Minibinder mutations against an Ahrensiaceae acetyltransferase

The target is the ribosomal-protein-alanine acetyltransferase from Ahrensiaceae: MLGLRGKRREPVVLDAEPADHGPIATLHASAFTRGWGAVEIARLSGQENVSLLVARRVGEKSTPPLGFNIIRQTAFDAEILSIAVDPKSRKSGIGGLLMREAIRRLQHDRVGELFLEVDAANEAAVALYRKLGFKEVGKREGYYDGGKGHALVMRLDLARK

The starting design is a 63-residue minibinder: MTKEEVKEAFYNLDYELLRELAHELRLRPDEEVRQAALEVAEEASGEAAYNARSILEYFRYRH

Predicted structure:
């Protein structure tokens, strides 16, 4: 019975600590063609209008985060600047967890709209965002695959239900 | 919109128009809007300057 209960704790989403900036930079570099370094991550995290979130299992502070989400708020809306999940944690609901917490915080702040850009070829991410209520509102050419792919621009209406 | 019309929206605190401009900037860049925001951020103070600096954020981290 012990093995069935295991030590696997449910993941939670938290504000990143300075110690997370290196691991986040590593994950970013593995997920995107142009990786942001730890200095850039720290700089973004220091801006008043940027939230840097991590997913982590309770009691596992000494391990790298399962994923991250970087959200920028403006006077008019918000944008996901970057989101990634550790490949070993893919299909474990971490992306959804990160997005739901971001949405909750933005709704608390009375932000009306959330935007993101996603590689059109990333079918899993597109499916997640559609399930969360995002709708495609545009495309940007030359963003991915060395300029040959395109990004979808997606929008979520955060207005009161 | 011309640069001058956009500047007027900043100075008049026309939030409805500014929100529509922001929405369009999520879809495509607009140099008239960028230049207007640069000028207002330099020239104004208070809410007009704050909104102009916020619009300039739409041109940063354009990956």
């Amino acid at each position: 019975m012990l093995g069935l209960r295991g030590k696997r704790r449910e993941p939670v989403v938290l504000d990143a600590e300075p110690a997370d900036h290196g691991p986040i930079a590593t994950l970013h570099a593995s997920a995107f063609t142009r990786g942001w370094g730890a200095v850039e991550i720290a700089r973004l995290s220091g801006q008043e209008n940027v939230s840097l979130l991590v997913a982590r299992r309770v009691g596992e502070k000494s391990t790298p985060p399962l994923g991250f989400n970087i959200i920028r708020q403006t006077a008019f809306d918000a944008e996901i600047l970057s989101i990634a999940v550790d490949p070993k944690s893919r299909k474990s609901g971490i992306g959804g967890l990160l997005m739901r917490e971001a949405i909750r915080r933005l709704q608390h702040d009375r932000v009306g709209e959330l935007f993101l850009e996603v590689d059109a070829a990333n079918e899993a991410a597109v499916a997640l965002y559609r399930k969360l209520g995002f709708k495609e509102v545009g495309k940007r050419e030359g963003y991915y695959d060395g300029g040959k792919g395109h990004a979808l621009v997606m929008r979520l209406d955060l207005a009161r239900k | 919109m011309t640069k001058e019309e956009v500047k007027e929206a900043f100075y008049n605190l026309d939030y409805e128009l500014l929100r529509e401009l922001a929405h369009e900037l999520r879809l495509r860049p607009d140099e008239e809007v960028r230049q207007a925001a640069l000028e207002v951020a330099e020239e104004a103070s208070g809410e007009a300057a704050y909104n102009a600096r916020s619009i300039l954020e739409y041109f940063r981290y354009r990956h």

The site spans several target strands and neighbouring loops and helices. Initially, the binder's second and fourth helices meet target Phe76, with binder Leu18, Ala22, Asn51 and Ile55 around its ring. Binder Arg26 pairs with target Asp77 and Glu79, while binder Leu27 rests on target Val137 and Val153. All structures and changes in binding described here are computed, not measured. Each design is made from the current lead and compared with it.

Arginine 28 to lysine with arginine 60 to glutamate is a predicted gain for binding. Position 28, in a loop, has no lasting target contact either way. On the fourth helix, Arg60 sits near the like charge of target Arg43, whereas Glu60 forms a salt bridge with target Arg72, which binder Glu57 gives up. Binder Arg62 also gains salt bridges to target Glu79 and Glu117. Replacing repulsion with attraction is a plausible cause, though neither mutation is tested alone. Both carry forward in the new lead.

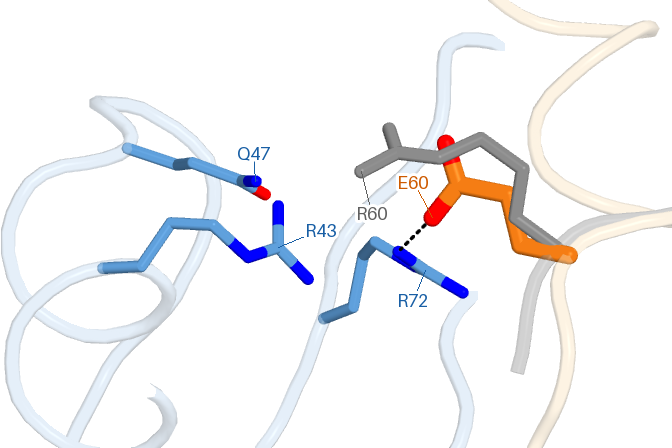
Arginine 60 to glutamate near target Arg43, Gln47 and Arg72, with the old side chain gray, the new one orange and target residues blue. Each close-up shows one of several predicted models, with close polar atoms joined by dashes; the description keeps to bonds found in a majority of the models.

With leucine 25 to tryptophan, leucine 27 to tyrosine, glutamate 60 to serine and arginine 62 to valine, predicted binding is severely impaired. The variant has no reliable placement on the target. It removes the charges that pair with target Arg72, Glu79 and Glu117 and adds bulky rings to the second helix, so either could contribute.

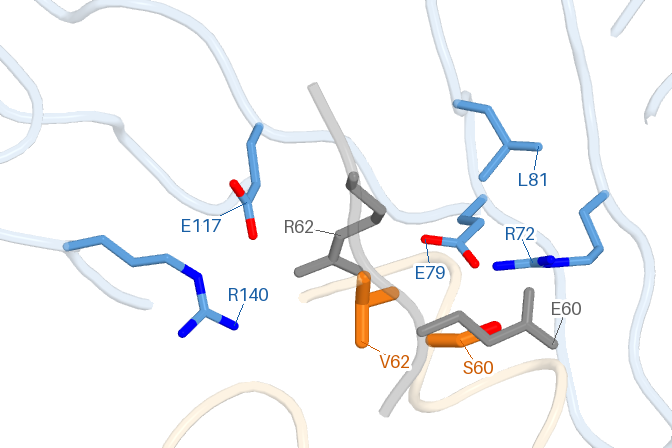
Arginine 62 to valine and glutamate 60 to serine, overlaid on the earlier pose, with target Arg72, Glu79, Glu117 and Arg140.

Between the current lead and a design with tyrosine 58 to glutamate and histidine 63 to methionine, the better predicted binder is the lead, by far. Tyr58, on the fourth helix, lies against target Thr74 and Asp77 and hydrogen-bonds to both. Glu58 instead brings a negative charge near Asp77, a likely penalty. At the binder's tail, Met63 also loses the histidine's contacts with target His28 and Trp36.

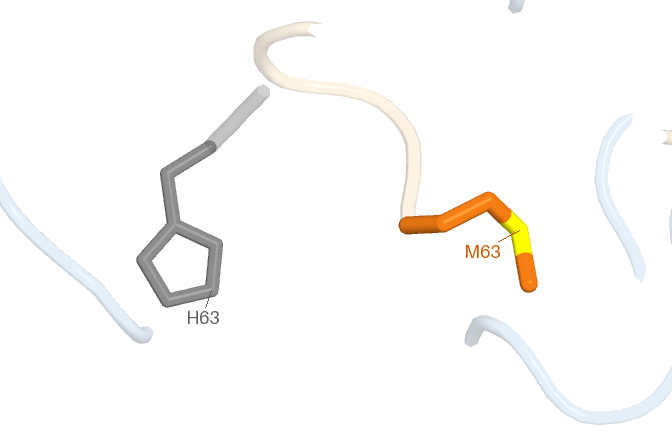
Histidine 63 to methionine, with the old binder overlaid on the new pose and no target residue near enough to draw.

Leucine 27 to glutamate with isoleucine 55 to leucine is a large predicted loss, leaving no dependable model of the complex. In the lead, these positions touch target Val137 and Phe76 respectively. A carboxylate is a poor partner for valine, although the reshaped side chain at 55 may matter too.

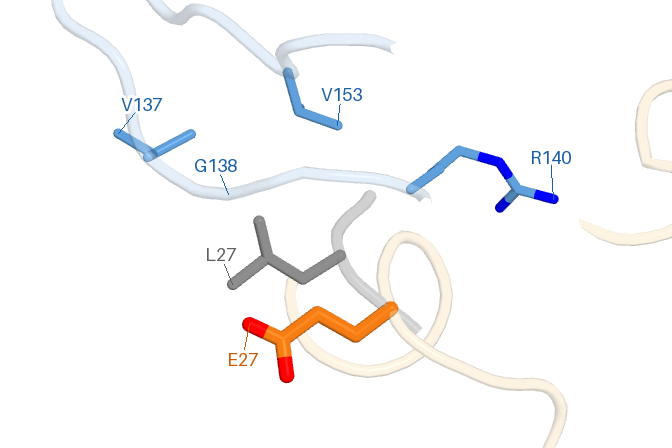
Leucine 27 to glutamate beside target Val137, Gly138, Arg140 and Val153.

Under leucine 27 to isoleucine and serine 54 to asparagine, modelled binding is impaired. Ile27 stays on target Val137 and adds a backbone hydrogen bond to target Arg140. Asn54, on the fourth helix, keeps the serine's hydrogen bond to the backbone of target Ala75 and now presses against target Thr74, Ala75 and Phe76. The added contacts do not explain the loss, unless they reflect crowding at 54.

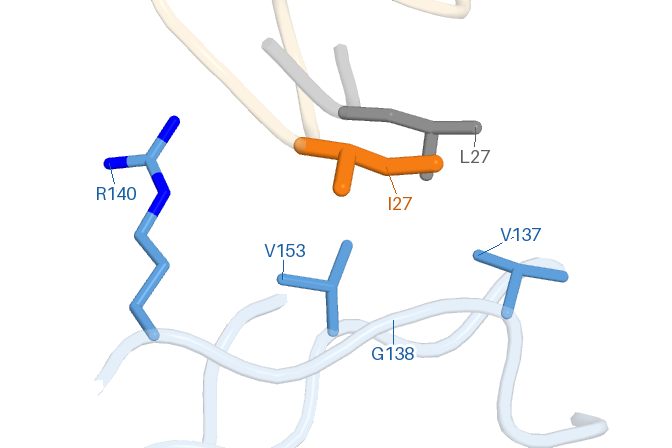
Leucine 27 to isoleucine beside target Val137, Gly138, Arg140 and Val153.

Comparing the current lead with a design carrying leucine 27 to phenylalanine, asparagine 51 to aspartate, isoleucine 55 to valine and glutamate 60 to aspartate, the prediction strongly favors the lead. No convincing complex emerges. Asp51 would put charge beside target Phe76, Val55 would offer that ring less surface, and Phe27 and Asp60 change the reach toward target Val137 and Arg72. These effects cannot be separated.

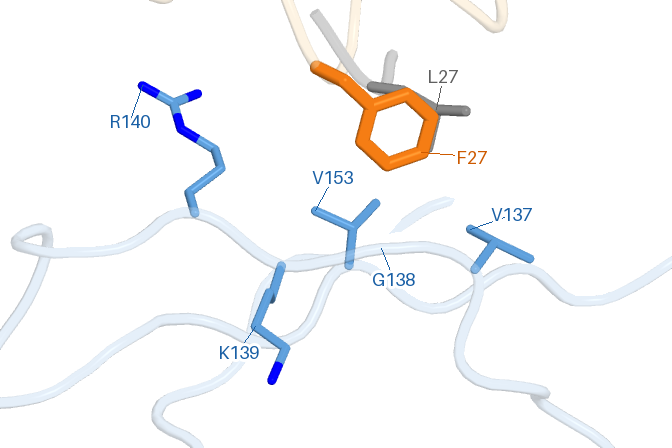
Leucine 27 to phenylalanine with target Val137, Gly138, Lys139, Arg140 and Val153.

Combining tyrosine 15 to lysine, leucine 18 to methionine, leucine 27 to isoleucine and glutamate 60 to glutamine is a predicted loss. Lys15 gives up a marginal contact with target Phe76, Met18 stays on that ring, and Ile27 shifts to target Gly138 and Val153. Neutral Gln60 only grazes target Arg72. The lost salt bridge may contribute, although binder Glu57 takes over the pairing.

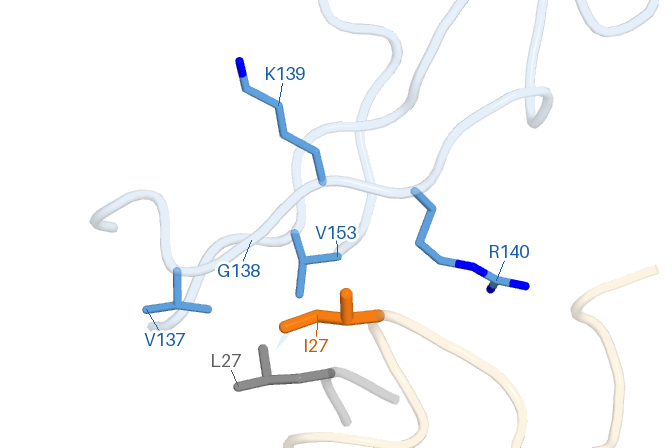
Leucine 27 to isoleucine with target Val137, Gly138, Lys139, Arg140 and Val153.

With leucine 27 to isoleucine, glutamate 57 to alanine, arginine 62 to glutamine and histidine 63 to leucine, computed binding is greatly impaired. Ile27 still meets target Val137, but Ala57 loses the hydrogen bond to target Asn49 and the packing against target Arg72. Gln62 gives up the salt bridges to target Glu79 and Glu117, and Leu63 leaves target Trp36. The damage probably lies toward the binder's C-terminal end.

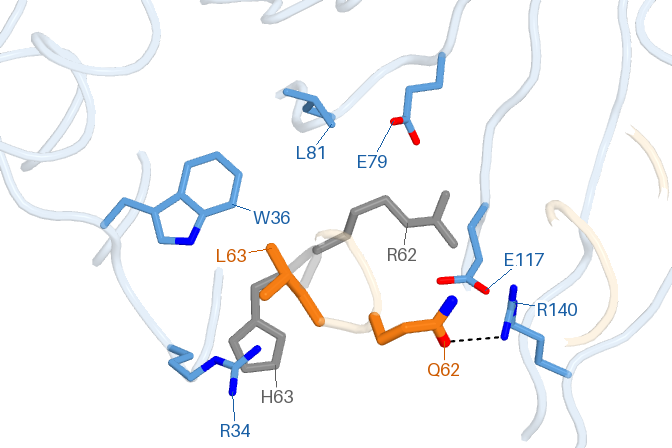
Histidine 63 to leucine and arginine 62 to glutamine, with target Arg34, Trp36, Glu79 and Glu117.

Of the current lead and the glutamate 57 to asparagine design, the better predicted binder is the lead. Asn57 still lies against target Arg72 but loses both the backbone hydrogen bond to it and the hydrogen bond to target Asn49. This single mutation suggests that the position benefits from glutamate's length, its charge or both.

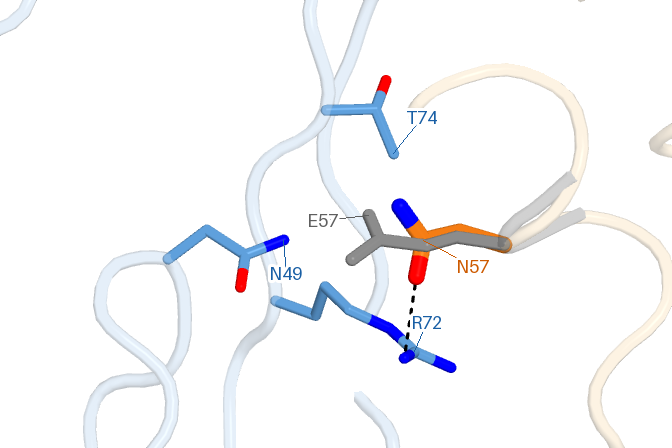
Glutamate 57 to asparagine among target Asn49, Arg72 and Thr74.

Leucine 27 to glutamine with arginine 62 to threonine is a major loss for predicted binding. Gln27 touches target Val137 and Gly138, placing a polar group by a nonpolar surface. Thr62 merely brushes target Trp36 and Tyr143, while the arginine reaches target Glu79, Leu81 and Glu117. Either mutation could be responsible.

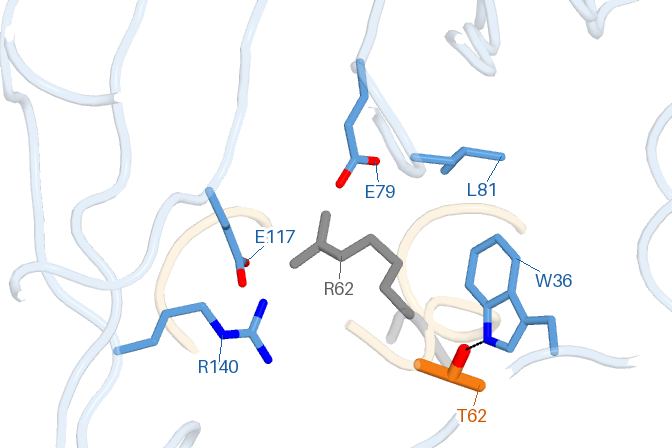
Arginine 62 to threonine with target Trp36, Glu79, Leu81, Glu117 and Arg140.

Under tyrosine 15 to glycine, leucine 18 to glutamate, alanine 22 to aspartate and arginine 26 to asparagine, predicted binding is badly impaired, with no trustworthy pose. These second-helix mutations put acids where the lead touches target Phe76 and remove salt bridges to target Asp77 and Glu79. Charge against the ring is a likely problem, and glycine may also destabilize the helix.

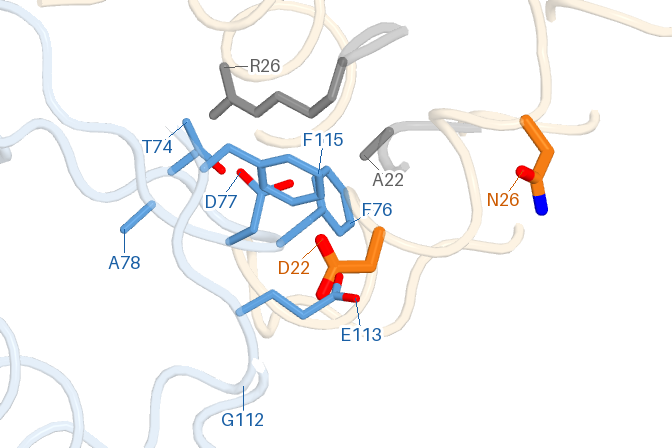
Arginine 26 to asparagine and alanine 22 to aspartate, overlaid on the earlier pose, with target Phe76, Asp77, Glu113 and Phe115.

Between the current lead and the histidine 23 to alanine design, the better predicted binder is the variant. His23, on the second helix, only skims target Glu113, Phe115 and Arg155, and Ala23 remains lightly in touch with the first two. Binder Leu27 gains contact with target Val153, so removing a bulky, little-used side chain may let the helix settle better. This design becomes the lead.

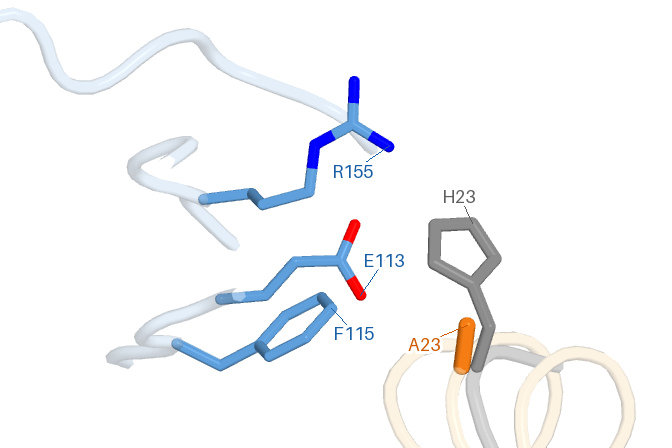
Histidine 23 to alanine facing target Glu113, Phe115 and Arg155.

Alanine 22 to asparagine is a large predicted loss, and the binder no longer has a credible placement. Ala22 sits directly against target Phe76. Since nothing else is mutated, the likely reading is that this spot cannot accommodate a larger, polar side chain.

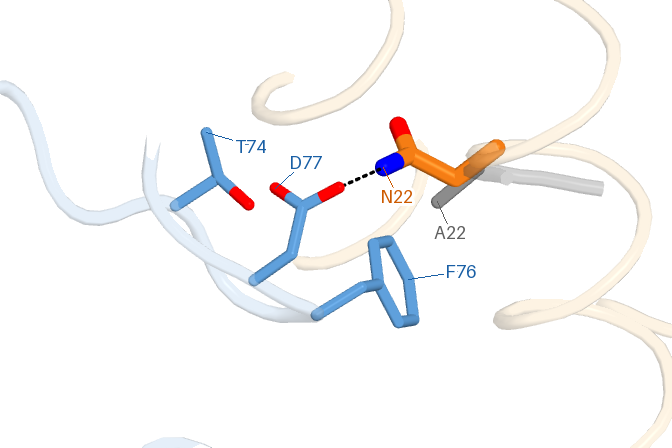
Alanine 22 to asparagine near target Thr74, Phe76 and Asp77.

Binding under serine 54 to glutamine is predicted to be impaired. Gln54 retains the hydrogen bond to the backbone of target Ala75, but its packing moves from Ala75 to target Thr74. Together with the Asn54 design, this suggests that small serine fits this loop better than an amide does.

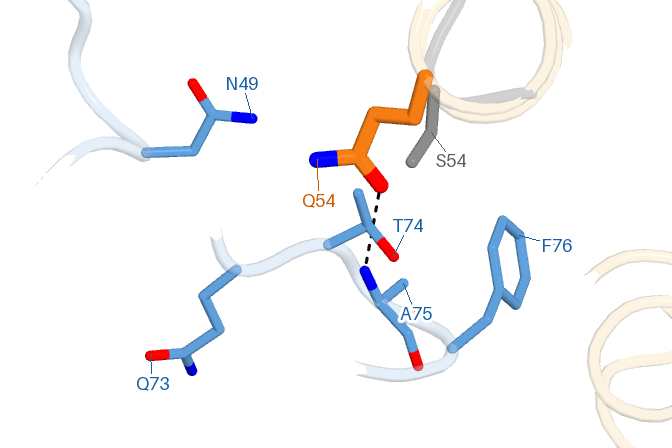
Serine 54 to glutamine beside target Asn49, Thr74, Ala75 and Phe76.

Of the current lead and a design with leucine 18 to asparagine, arginine 19 to leucine, tyrosine 50 to phenylalanine and tyrosine 58 to methionine, the lead is the far better predicted binder. The variant cannot be placed with confidence. Arg19 and Tyr50 have only glancing contacts in the lead, so the likelier causes are losing Leu18 from target Phe76 and losing the Tyr58 hydroxyl that bonds to target Thr74 and Asp77.

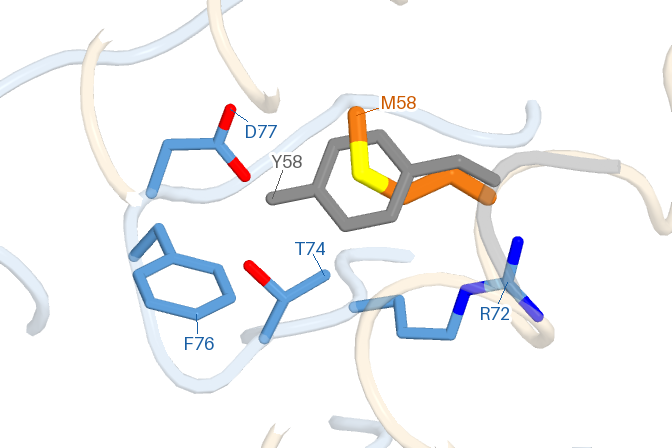
Tyrosine 58 to methionine with target Arg72, Thr74, Phe76 and Asp77.

Arginine 26 to histidine, leucine 27 to isoleucine, asparagine 51 to leucine and isoleucine 55 to methionine together are a predicted gain. His26 trades the salt bridges to target Asp77 and Glu79 for a hydrogen bond to Asp77, while still lying against target Glu79 and Phe115. Ile27 adds target Gly138 to the contacts with Val137 and Val153. Leu51 and Met55 stay on target Phe76, which binder Tyr58 now touches too.

A more hydrophobic surround for that ring may outweigh the lost salt bridges, which include the one from binder Arg62 to target Glu117. No single mutation can take the credit, and Ile27 also appears in designs that fare worse. All four carry forward in the new lead.

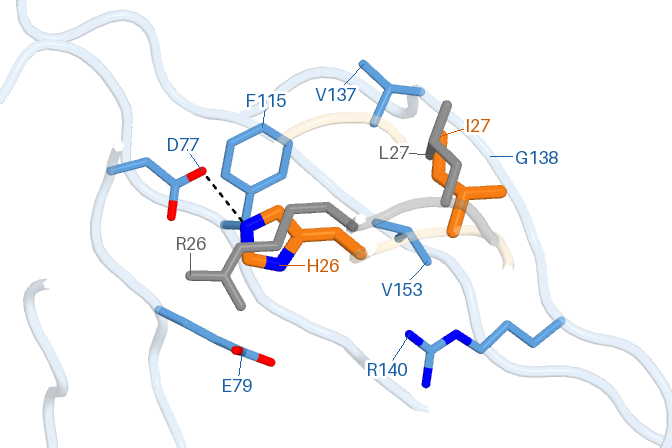
Arginine 26 to histidine and leucine 27 to isoleucine, with target Asp77, Glu79, Phe115, Val137 and Val153.

With leucine 51 to isoleucine, glutamate 57 to aspartate, glutamate 60 to arginine and histidine 63 to isoleucine, predicted binding is sharply impaired. Ile51 scarcely reaches target Phe76, and the shorter Asp57 keeps its hydrogen bonds but loses the salt bridge to target Arg72. Arg60 makes no stable contact, though Glu60 itself only grazes Arg72 in this lead. Ile63 leaves target Trp36, and binder Tyr61 loses hydrogen bonds to target Glu40 and Arg43. The cost is probably shared.

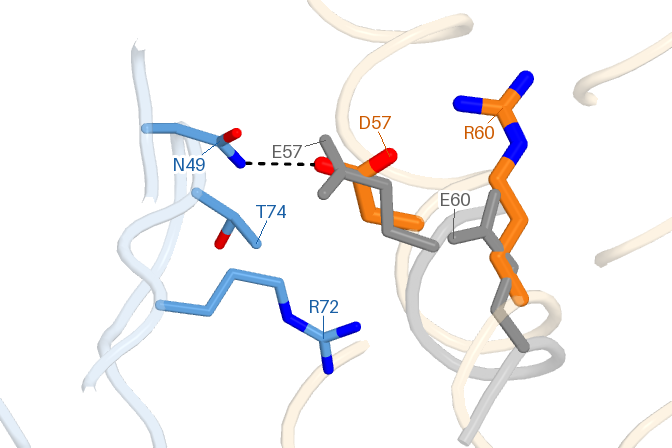
Glutamate 57 to aspartate and glutamate 60 to arginine, with target Asn49, Arg72 and Thr74.

The best design overall carries Ala23, His26, Ile27, Lys28, Leu51, Met55 and Glu60. It has a confidently modelled interface and is predicted to bind far better than the start: MTKEEVKEAFYNLDYELLRELAAELHIKPDEEVRQAALEVAEEASGEAAYLARSMLEYFEYRH

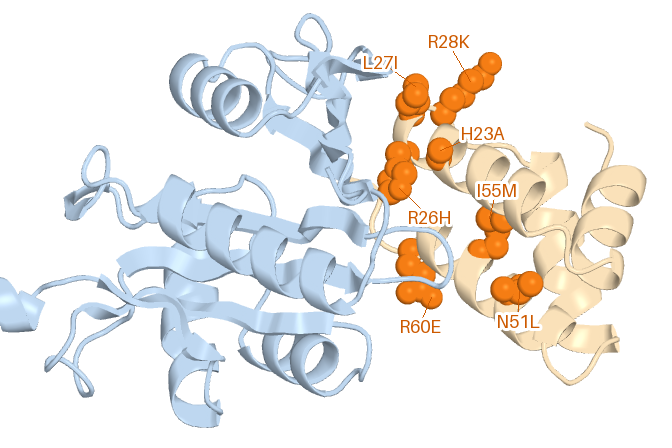
The whole final complex, with the target pale blue, the binder pale orange and side chains that differ from the start as orange spheres.

The predictions favor a nonpolar pocket for target Phe76, built from binder Leu18, Ala22, Leu51 and Met55, with position 22 kept small. They favor alanine over histidine at binder position 23 and an aliphatic side chain at 27 against target Val137 and Val153. Around the target loop from Thr74 to Asp77, the best model uses hydrogen bonds from binder Ser54, Tyr58 and His26. Near target Arg72, the preference is for glutamate at binder position 57 and, less certainly, at 60. The binder's tail keeps Tyr61 by target Glu40 and Arg43, and His63 on target Trp36. Binder Arg62 also stays, although its salt bridges are absent from the final model.

The predictions disfavor asparagine at binder position 22 or 57 and glutamine at 54. On weaker evidence from combined mutations, they also argue against acids beside target Phe76 or Asp77, aromatic or polar residues at binder position 27, arginine at 60, and replacing binder Arg62 or His63.